The target is the double-stranded RNA-binding domain (DRBM) of ribonuclease 3 from Anoxybacillus flavithermus. The site spans its beta strands and an adjoining helical surface, where hydrophobic side chains lie among charged and polar ones.

Target sequence: DYKSQLQEFVQRDGSGVLEYKILQERGPAHNKEFVSRVSLNGEELGVGVGRSKKEAEQRAAQMALAKLKQ

The binder is a 124-residue nanobody (VHH), which starts as: QVQLVESGGGLVQPGGSLRLSCVASGFDPSEYSSVYEGWFRQAPGKEREGLSLISMKNGGNTSYSDSVKGRFTISRDNAKNTVYLQMNSLKPEDTAVYYCVAVLILYGGGNAYWGQGTQVTVSS

Structure prediction before any mutation:
Amino acid sequence: DYKSQLQEFVQRDGSGVLEYKILQERGPAHNKEFVSRVSLNGEELGVGVGRSKKEAEQRAAQMALAKLKQ
Amino acid sequence: QVQLVESGGGLVQPGGSLRLSCVASGFDPSEYSSVYEGWFRQAPGKEREGLSLISMKNGGNTSYSDSVKGRFTISRDNAKNTVYLQMNSLKPEDTAVYYCVAVLILYGGGNAYWGQGTQVTVSS
């Protein structure tokens, strides 16, 4: 669960506020597409695209973790 | 007009490799606060699956789905405005139409744009 991993990673340093925002929601109810962005203290860390808000957020969190761990 | 054109699909045996390319055009990256590109796939009878994304502006950071992590590598050639997906150790379950995606973000909004798809078939 990438969202949980990202939260744990950020909390290890004792600071920072993660924010997820849905930037796009398109399509009919049974075939929706979501774009999510995750930020840390206002800095964009990653984006994700998915068929649900949860999937898009998980993809965004995965990208953010990759950025922070390098 | 945003256009994404995939190439590099084909028939390959299990264990083989393919390299997909996606050429993007029709937008000026400097007009956006961020731009991401990547790959999805859709197998017959299955829902579209996200595979990998790479950012154009945040140090080129990447993400991978668990299903392809360690086997697929996304990369980008900025001079050619081309994103690649190197696919190694291919399995029959990797058979799908592979789509390039671009996510263009400005302020609090964003849009995803898709290519036409390229078929990858992994079969003996």

Numbering runs sequentially along each chain and follows no antibody scheme. All complexes here are modeled, and the binding outcomes drawn from them are predictions, not measurements. Each trial mutates the template, meaning the best binder so far, and is compared with it.

Trial 1 puts aspartate in place of Asn61 in CDR2, and the predicted outcome for engagement of the target is a loss. Asn61 rests against the target's Lys67, and aspartate keeps that contact while adding a salt bridge. Elsewhere, the binder's Asp66 loses its hydrogen bond to target Tyr2, which may outweigh the new charge pair. The mutation is not kept.

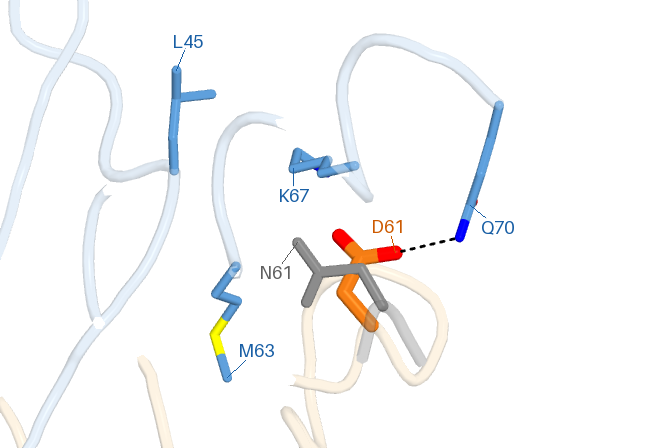
Aspartate in place of Asn61, with the old side chain gray, the new one orange, and target Leu45, Met63, Lys67 and Gln70 blue. Here and below, any dashes link polar atoms that lie close in one sampled model; the text goes by what most predictions agree on, which may be fewer bonds.

In trial 2, with alanine in place of Gly110 in CDR3, the binder is predicted to roughly match the template. Glycine only grazes target Leu23 and Gln24. Alanine packs against Leu23 and Val35, pairs backbone to backbone with Leu23 and makes a backbone hydrogen bond to Gln24. The binder's Tyr64 loses its backbone hydrogen bond to target Gln62, perhaps cancelling the gain, and the template stays.

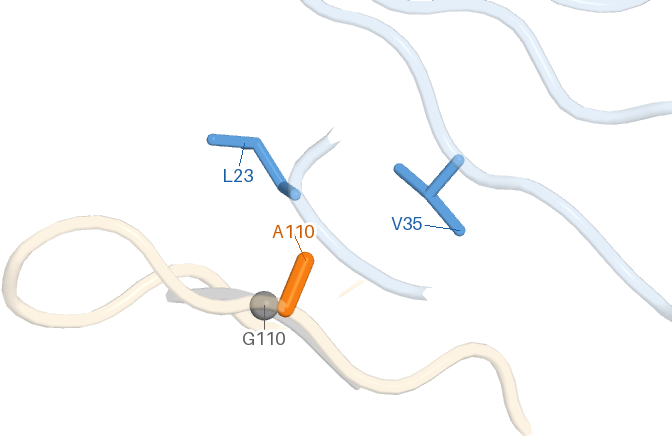
Alanine in place of Gly110, beside target Leu23 and Val35.

Trial 3 combines aspartate in place of Asn61 with two CDR3 mutations, aspartate in place of Gly108 and threonine in place of Gly109. The variant shows better predicted binding. Asp61 again forms a salt bridge with target Lys67. Where Gly108 hardly reached the target, Asp108 lies against its Lys21 and forms a salt bridge with its Arg37. Thr109, like the glycine, only brushes target Leu23. The loop also gains backbone hydrogen bonds, from Tyr107 to target Arg37 and from Gly110 to target Leu23.

Since Asp61 alone was unfavorable, the CDR3 mutations probably matter, though this trial cannot divide the credit. All three enter the template.

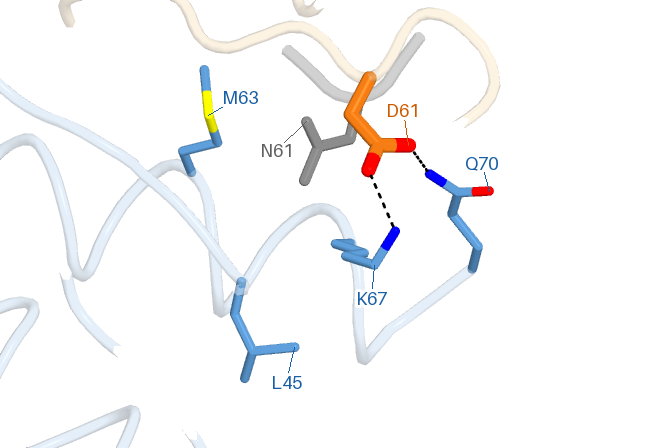
Aspartate in place of Asn61, near target Leu45, Met63, Lys67 and Gln70.

In trial 4, histidine in place of Ser34 in CDR1 leaves the binder's predicted affinity about the same. Both residues hydrogen-bond to target Glu44. The histidine ring also leans on that glutamate, but this seems to add little to the existing bond, and Ser34 stays.

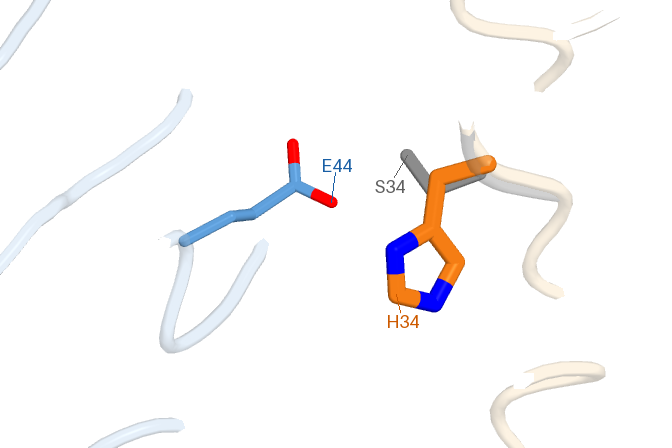
Histidine in place of Ser34, beside target Glu44.

Trial 5, aspartate in place of Gly60 in CDR2, counts as a winner for predicted binding. Neither residue holds a steady contact with the target, so the contacts do not explain the result. An effect on loop shape or overall charge is possible. Asp60 joins the template.

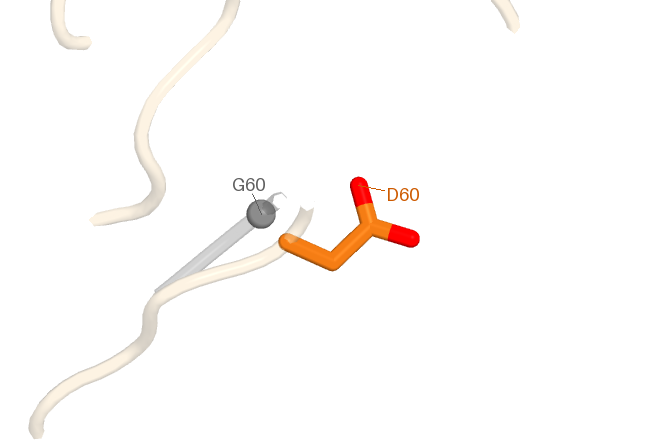
Aspartate in place of Gly60, with no target residue close enough to draw.

Trial 6 puts serine in place of Glu31 in CDR1, along with serine in place of Thr109 and alanine in place of Gly110 in CDR3. The predicted outcome is essentially no change. Position 31 has no stable target contact with either residue, and position 109 still only skims target Leu23.

Ala110 keeps the backbone bond to target Leu23, adds packing on Leu23 and Val35, and makes a backbone hydrogen bond to Gln24. The binder's Gly50 gains a backbone hydrogen bond to target Arg59, and its Val103 settles against target Val35. In exchange, binder Asn111 loses its bond to Gln24 and binder Trp114 leaves target Val49. As in trial 2, gains and losses appear to balance, and none of the mutations is kept.

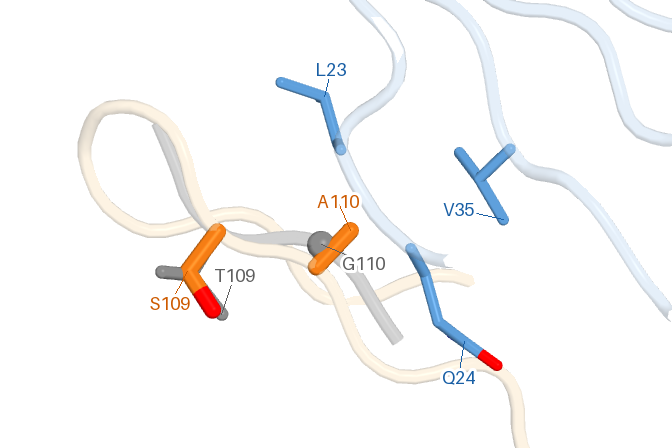
Alanine in place of Gly110 and serine in place of Thr109, with target Leu23, Gln24 and Val35.

With phenylalanine in place of Tyr36 in CDR1, the trial 7 binder is expected to underperform the template. Tyrosine hydrogen-bonds to target Glu44 and packs against Glu44, Val47 and Met63. Phenylalanine, which lacks only the hydroxyl, retains just the Val47 contact. The hydroxyl probably ties the ring to the acidic edge of this hydrophobic patch, and Tyr36 stays.

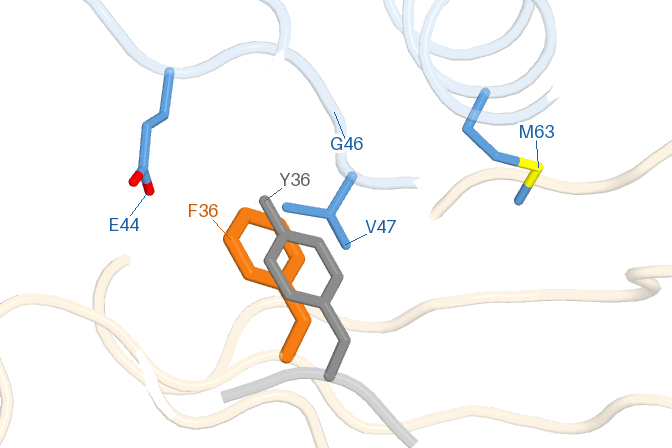
Phenylalanine in place of Tyr36, with target Glu44, Gly46, Val47 and Met63.

The trial 8 variant, with leucine in place of Ala112 in CDR3, shows about the same predicted binding. Alanine touches target Val49 and makes a backbone hydrogen bond to target Arg26. Leucine gives up that bond and spreads across the target's Glu33, Val35 and Val49. The binder's Gly50 and Val103 gain the same contacts as in trial 6, while its Trp114 again leaves Val49. The larger side chain seems only to trade contacts and is not adopted.

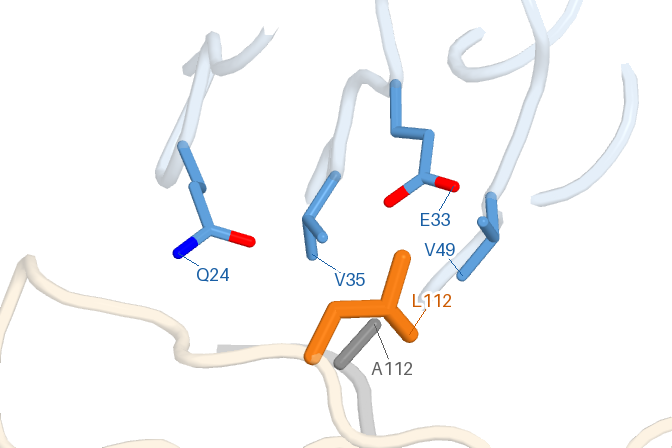
Leucine in place of Ala112, with target Gln24, Glu33, Val35 and Val49.

In trial 9, phenylalanine in place of Leu53 in CDR2 does not appreciably alter computed affinity. Either side chain lies against target Met63, and the ring finds no further partner. The flexible methionine appears to accept both hydrophobic shapes. The template keeps leucine.

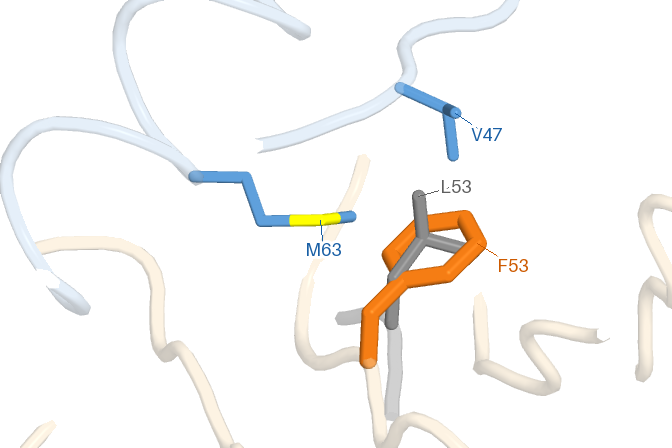
Phenylalanine in place of Leu53, near target Val47 and Met63.

Trial 10, valine in place of Tyr36, comes out a loser for predicted binding. Valine still meets target Val47, but it has no hydrogen bond to Glu44 and no packing on Glu44 or Met63. As with phenylalanine, hydrophobic character alone seems insufficient here, and the mutation is dropped.

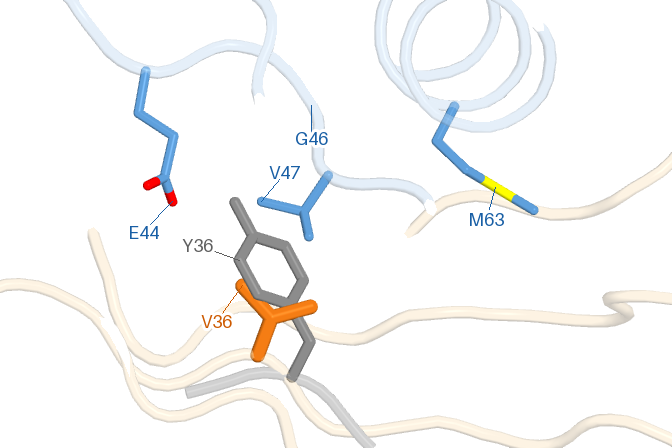
Valine in place of Tyr36, with target Glu44, Gly46, Val47 and Met63.

Trial 11 brings together valine in place of Tyr36, lysine in place of Leu53 and, in CDR3, tyrosine in place of Val103. The predicted outcome is a large loss. No reliable bound arrangement emerges, so new contacts cannot be read. Judging from the template, the variant removes the bond to target Glu44, puts a charge beside target Met63 and adds bulk where Val103 lightly touches target Val35 and Val49. Any of these could contribute, and all are discarded.

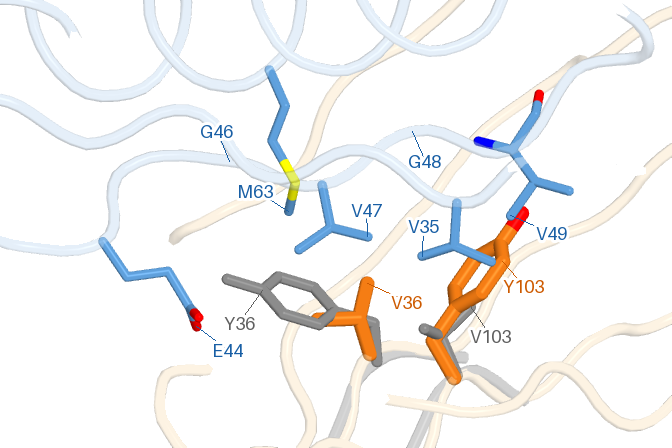
Valine in place of Tyr36 and tyrosine in place of Val103, overlaid on the template's pose near target Val35, Glu44, Val47, Val49 and Met63.

In trial 12, with asparagine in place of Val103 alone, the binder is predicted to fall far short of the template. It cannot be placed on the target with confidence. Valine's faint contacts with target Val35 and Val49 do not account for so large an effect. A polar amide may be costly to bury beside those valines, or Val103 may support the shape of CDR3. Valine stays.

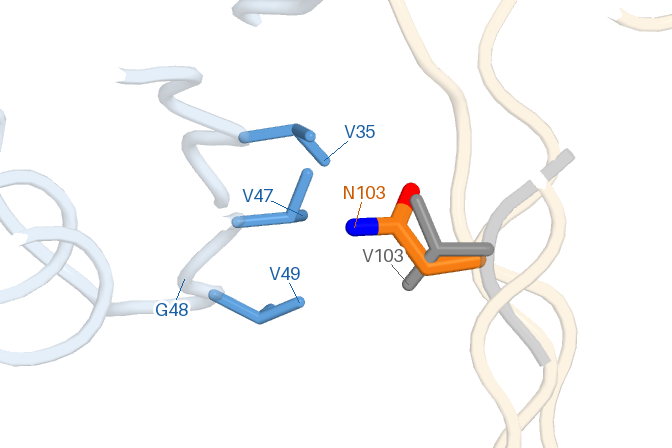
Asparagine in place of Val103, overlaid on the template's pose near target Val35, Val47, Gly48 and Val49.

Trial 13 has asparagine in place of Tyr36 and, in CDR3, asparagine in place of Ile105 and phenylalanine in place of Gly110. This variant shows far poorer predicted binding, and its position on the target is uncertain. In the template, Tyr36 bonds to target Glu44, Ile105 covers target Leu23 and Val47, and Gly110 pairs with the backbone of Leu23. Lost hydrophobic surface and crowding at that backbone pairing are both plausible causes, but they cannot be separated. The template is unchanged.

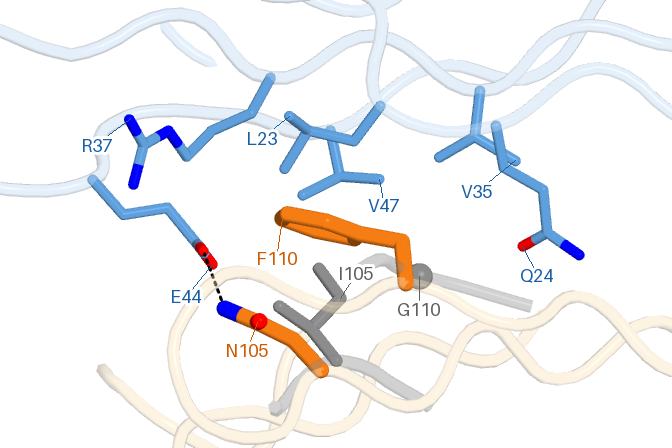
Phenylalanine in place of Gly110 and asparagine in place of Ile105, with target residues including Leu23, Gln24, Val35 and Val47.

In trial 14, phenylalanine in place of Tyr36, leucine in place of Ile105 and tyrosine in place of Ala112 together sharply decrease predicted affinity. Phe36 keeps its packing on target Glu44, Val47 and Met63 this time, but lacks the hydrogen bond. Leu105 holds target Leu23 and loses Val47.

Tyr112 retains the backbone bond to target Arg26, covers Glu33, Val35 and Val49, and hydrogen-bonds to Glu33. Meanwhile the binder's Trp114 loses its own bond to Glu33 and its contact with Val49, suggesting that the two aromatics compete. A new salt bridge from binder Asp108 to target Lys21 does not make up the difference, and nothing is carried forward.

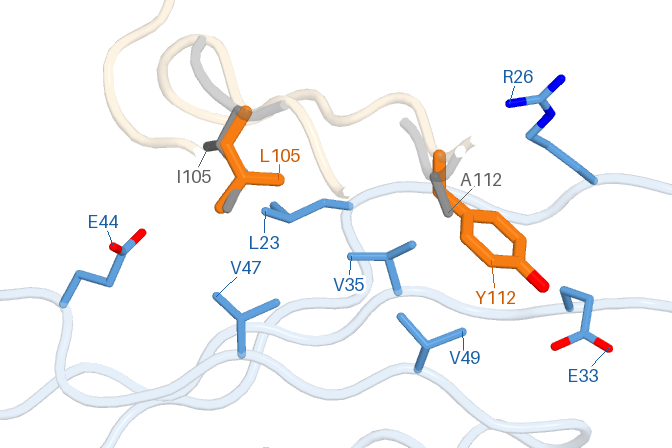
Tyrosine in place of Ala112 and leucine in place of Ile105, with target residues including Leu23, Arg26, Glu33, Val35 and Val49.

Trial 15 tests valine in place of Leu53, tyrosine in place of Ile105 and glutamine in place of Asn111 in CDR3. The set is a heavy loser for predicted binding and yields no trustworthy complex. It shortens the side chain on target Met63, enlarges the one on target Leu23 and Val47, and lengthens the amide that bonds to target Gln24. Poor fit is a reasonable guess, although no single mutation can be blamed. None is kept.

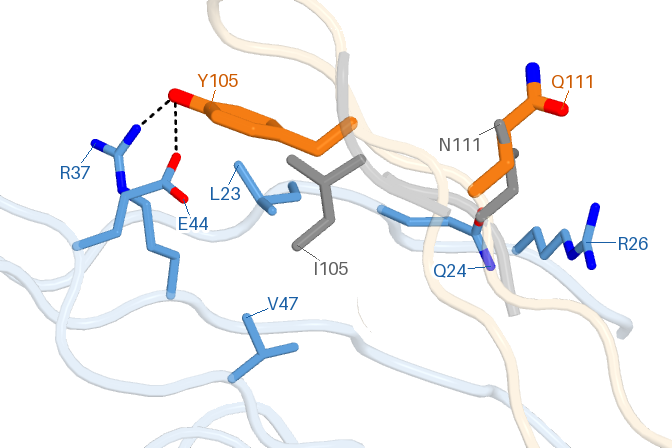
Tyrosine in place of Ile105 and glutamine in place of Asn111, with target residues including Leu23, Gln24, Arg26 and Val47.

Trial 16 puts glutamine in place of Tyr36, and the predicted outcome for engagement is a loss. Glutamine preserves packing on target Val47 and Met63 but, despite being a hydrogen-bond donor, does not engage Glu44. Every single replacement of Tyr36 loses that bond, which suggests that the position needs a donor held at the right reach by a rigid ring. Tyrosine remains.

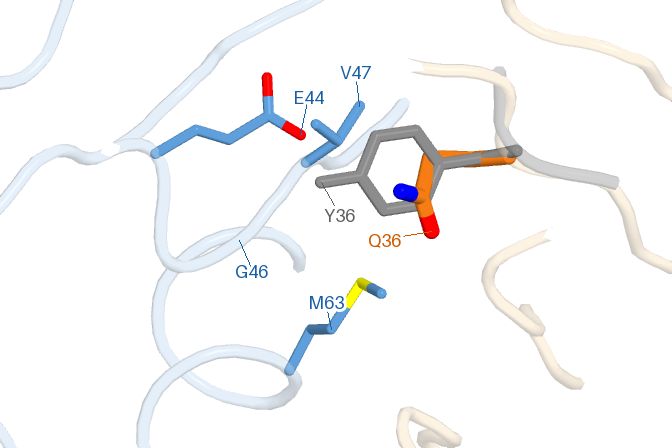
Glutamine in place of Tyr36, with target Glu44, Gly46, Val47 and Met63.

With serine in place of Asp108, the trial 17 binder is predicted to bind less well than the template. Serine still rests on target Lys21, but the salt bridge to target Arg37 is gone. This isolates one position from trial 3 and supports the idea that its negative charge suits this basic patch. Asp108 is retained.

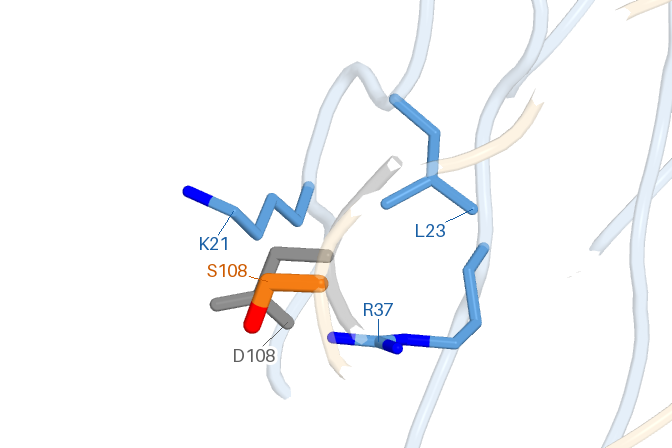
Serine in place of Asp108, with target Lys21, Leu23 and Arg37.

The trial 18 variant, with valine in place of Ile105, shows better predicted binding. Isoleucine contacts target Leu23 and Val47, whereas valine contacts only Leu23, and the binder's Tyr36 gains packing on target Gly46. Trimming a methyl group while keeping a beta-branched hydrophobic side chain may let the neighbors settle closer, though the contacts explain this only partly. Val105 enters the template.

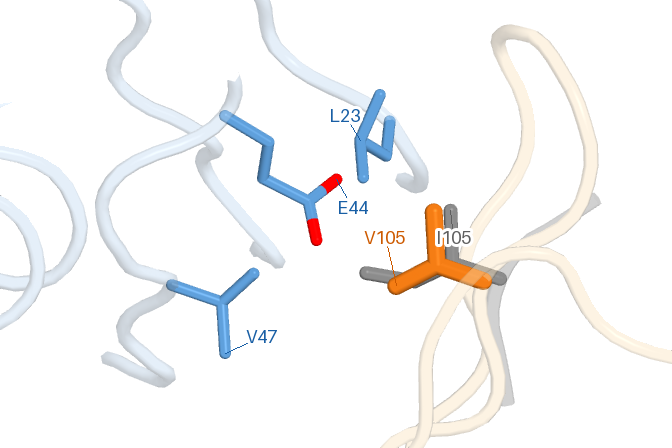
Valine in place of Ile105, with target Leu23, Glu44 and Val47.

The best design overall is this last template, which carries Asp60, Asp61, Val105, Asp108 and Thr109 and is predicted to bind far better than the starting nanobody.

Final sequence: QVQLVESGGGLVQPGGSLRLSCVASGFDPSEYSSVYEGWFRQAPGKEREGLSLISMKNGDDTSYSDSVKGRFTISRDNAKNTVYLQMNSLKPEDTAVYYCVAVLVLYDTGNAYWGQGTQVTVSS

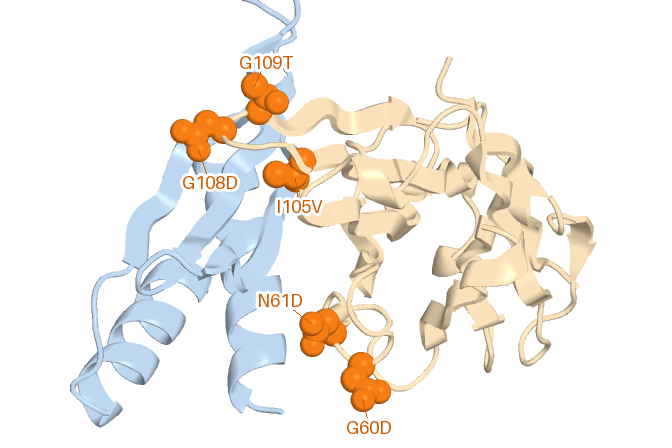
The whole final complex, with the target pale blue, the binder pale orange and the side chains that differ from the start as orange spheres.

The predictions favor a binder that covers the target's Leu23, Val47, Val49 and Met63 with closely fitting hydrophobic groups. On the binder, that means tyrosine at 36, whose hydroxyl also reaches target Glu44, valine at 103 and 105, and leucine or phenylalanine at 53. Around this center they favor aspartate at 108, facing target Arg37, and aspartate at 60, for reasons the contacts do not show. Binder Asp61 pairs with target Lys67 but is supported only in combination. Small residues suffice at binder positions 110 and 112, which make backbone hydrogen bonds to target Leu23 and Arg26.

The predictions argue against replacing the binder's Tyr36, putting a polar amide at 103 or removing the charge at 108. Combinations that include a large aromatic at 103, 105, 110 or 112 also fare badly, though those residues are not tested alone. Extra packing at 34, 110 or 112 brings no predicted gain by itself, and at the latter two it comes with the loss of other contacts.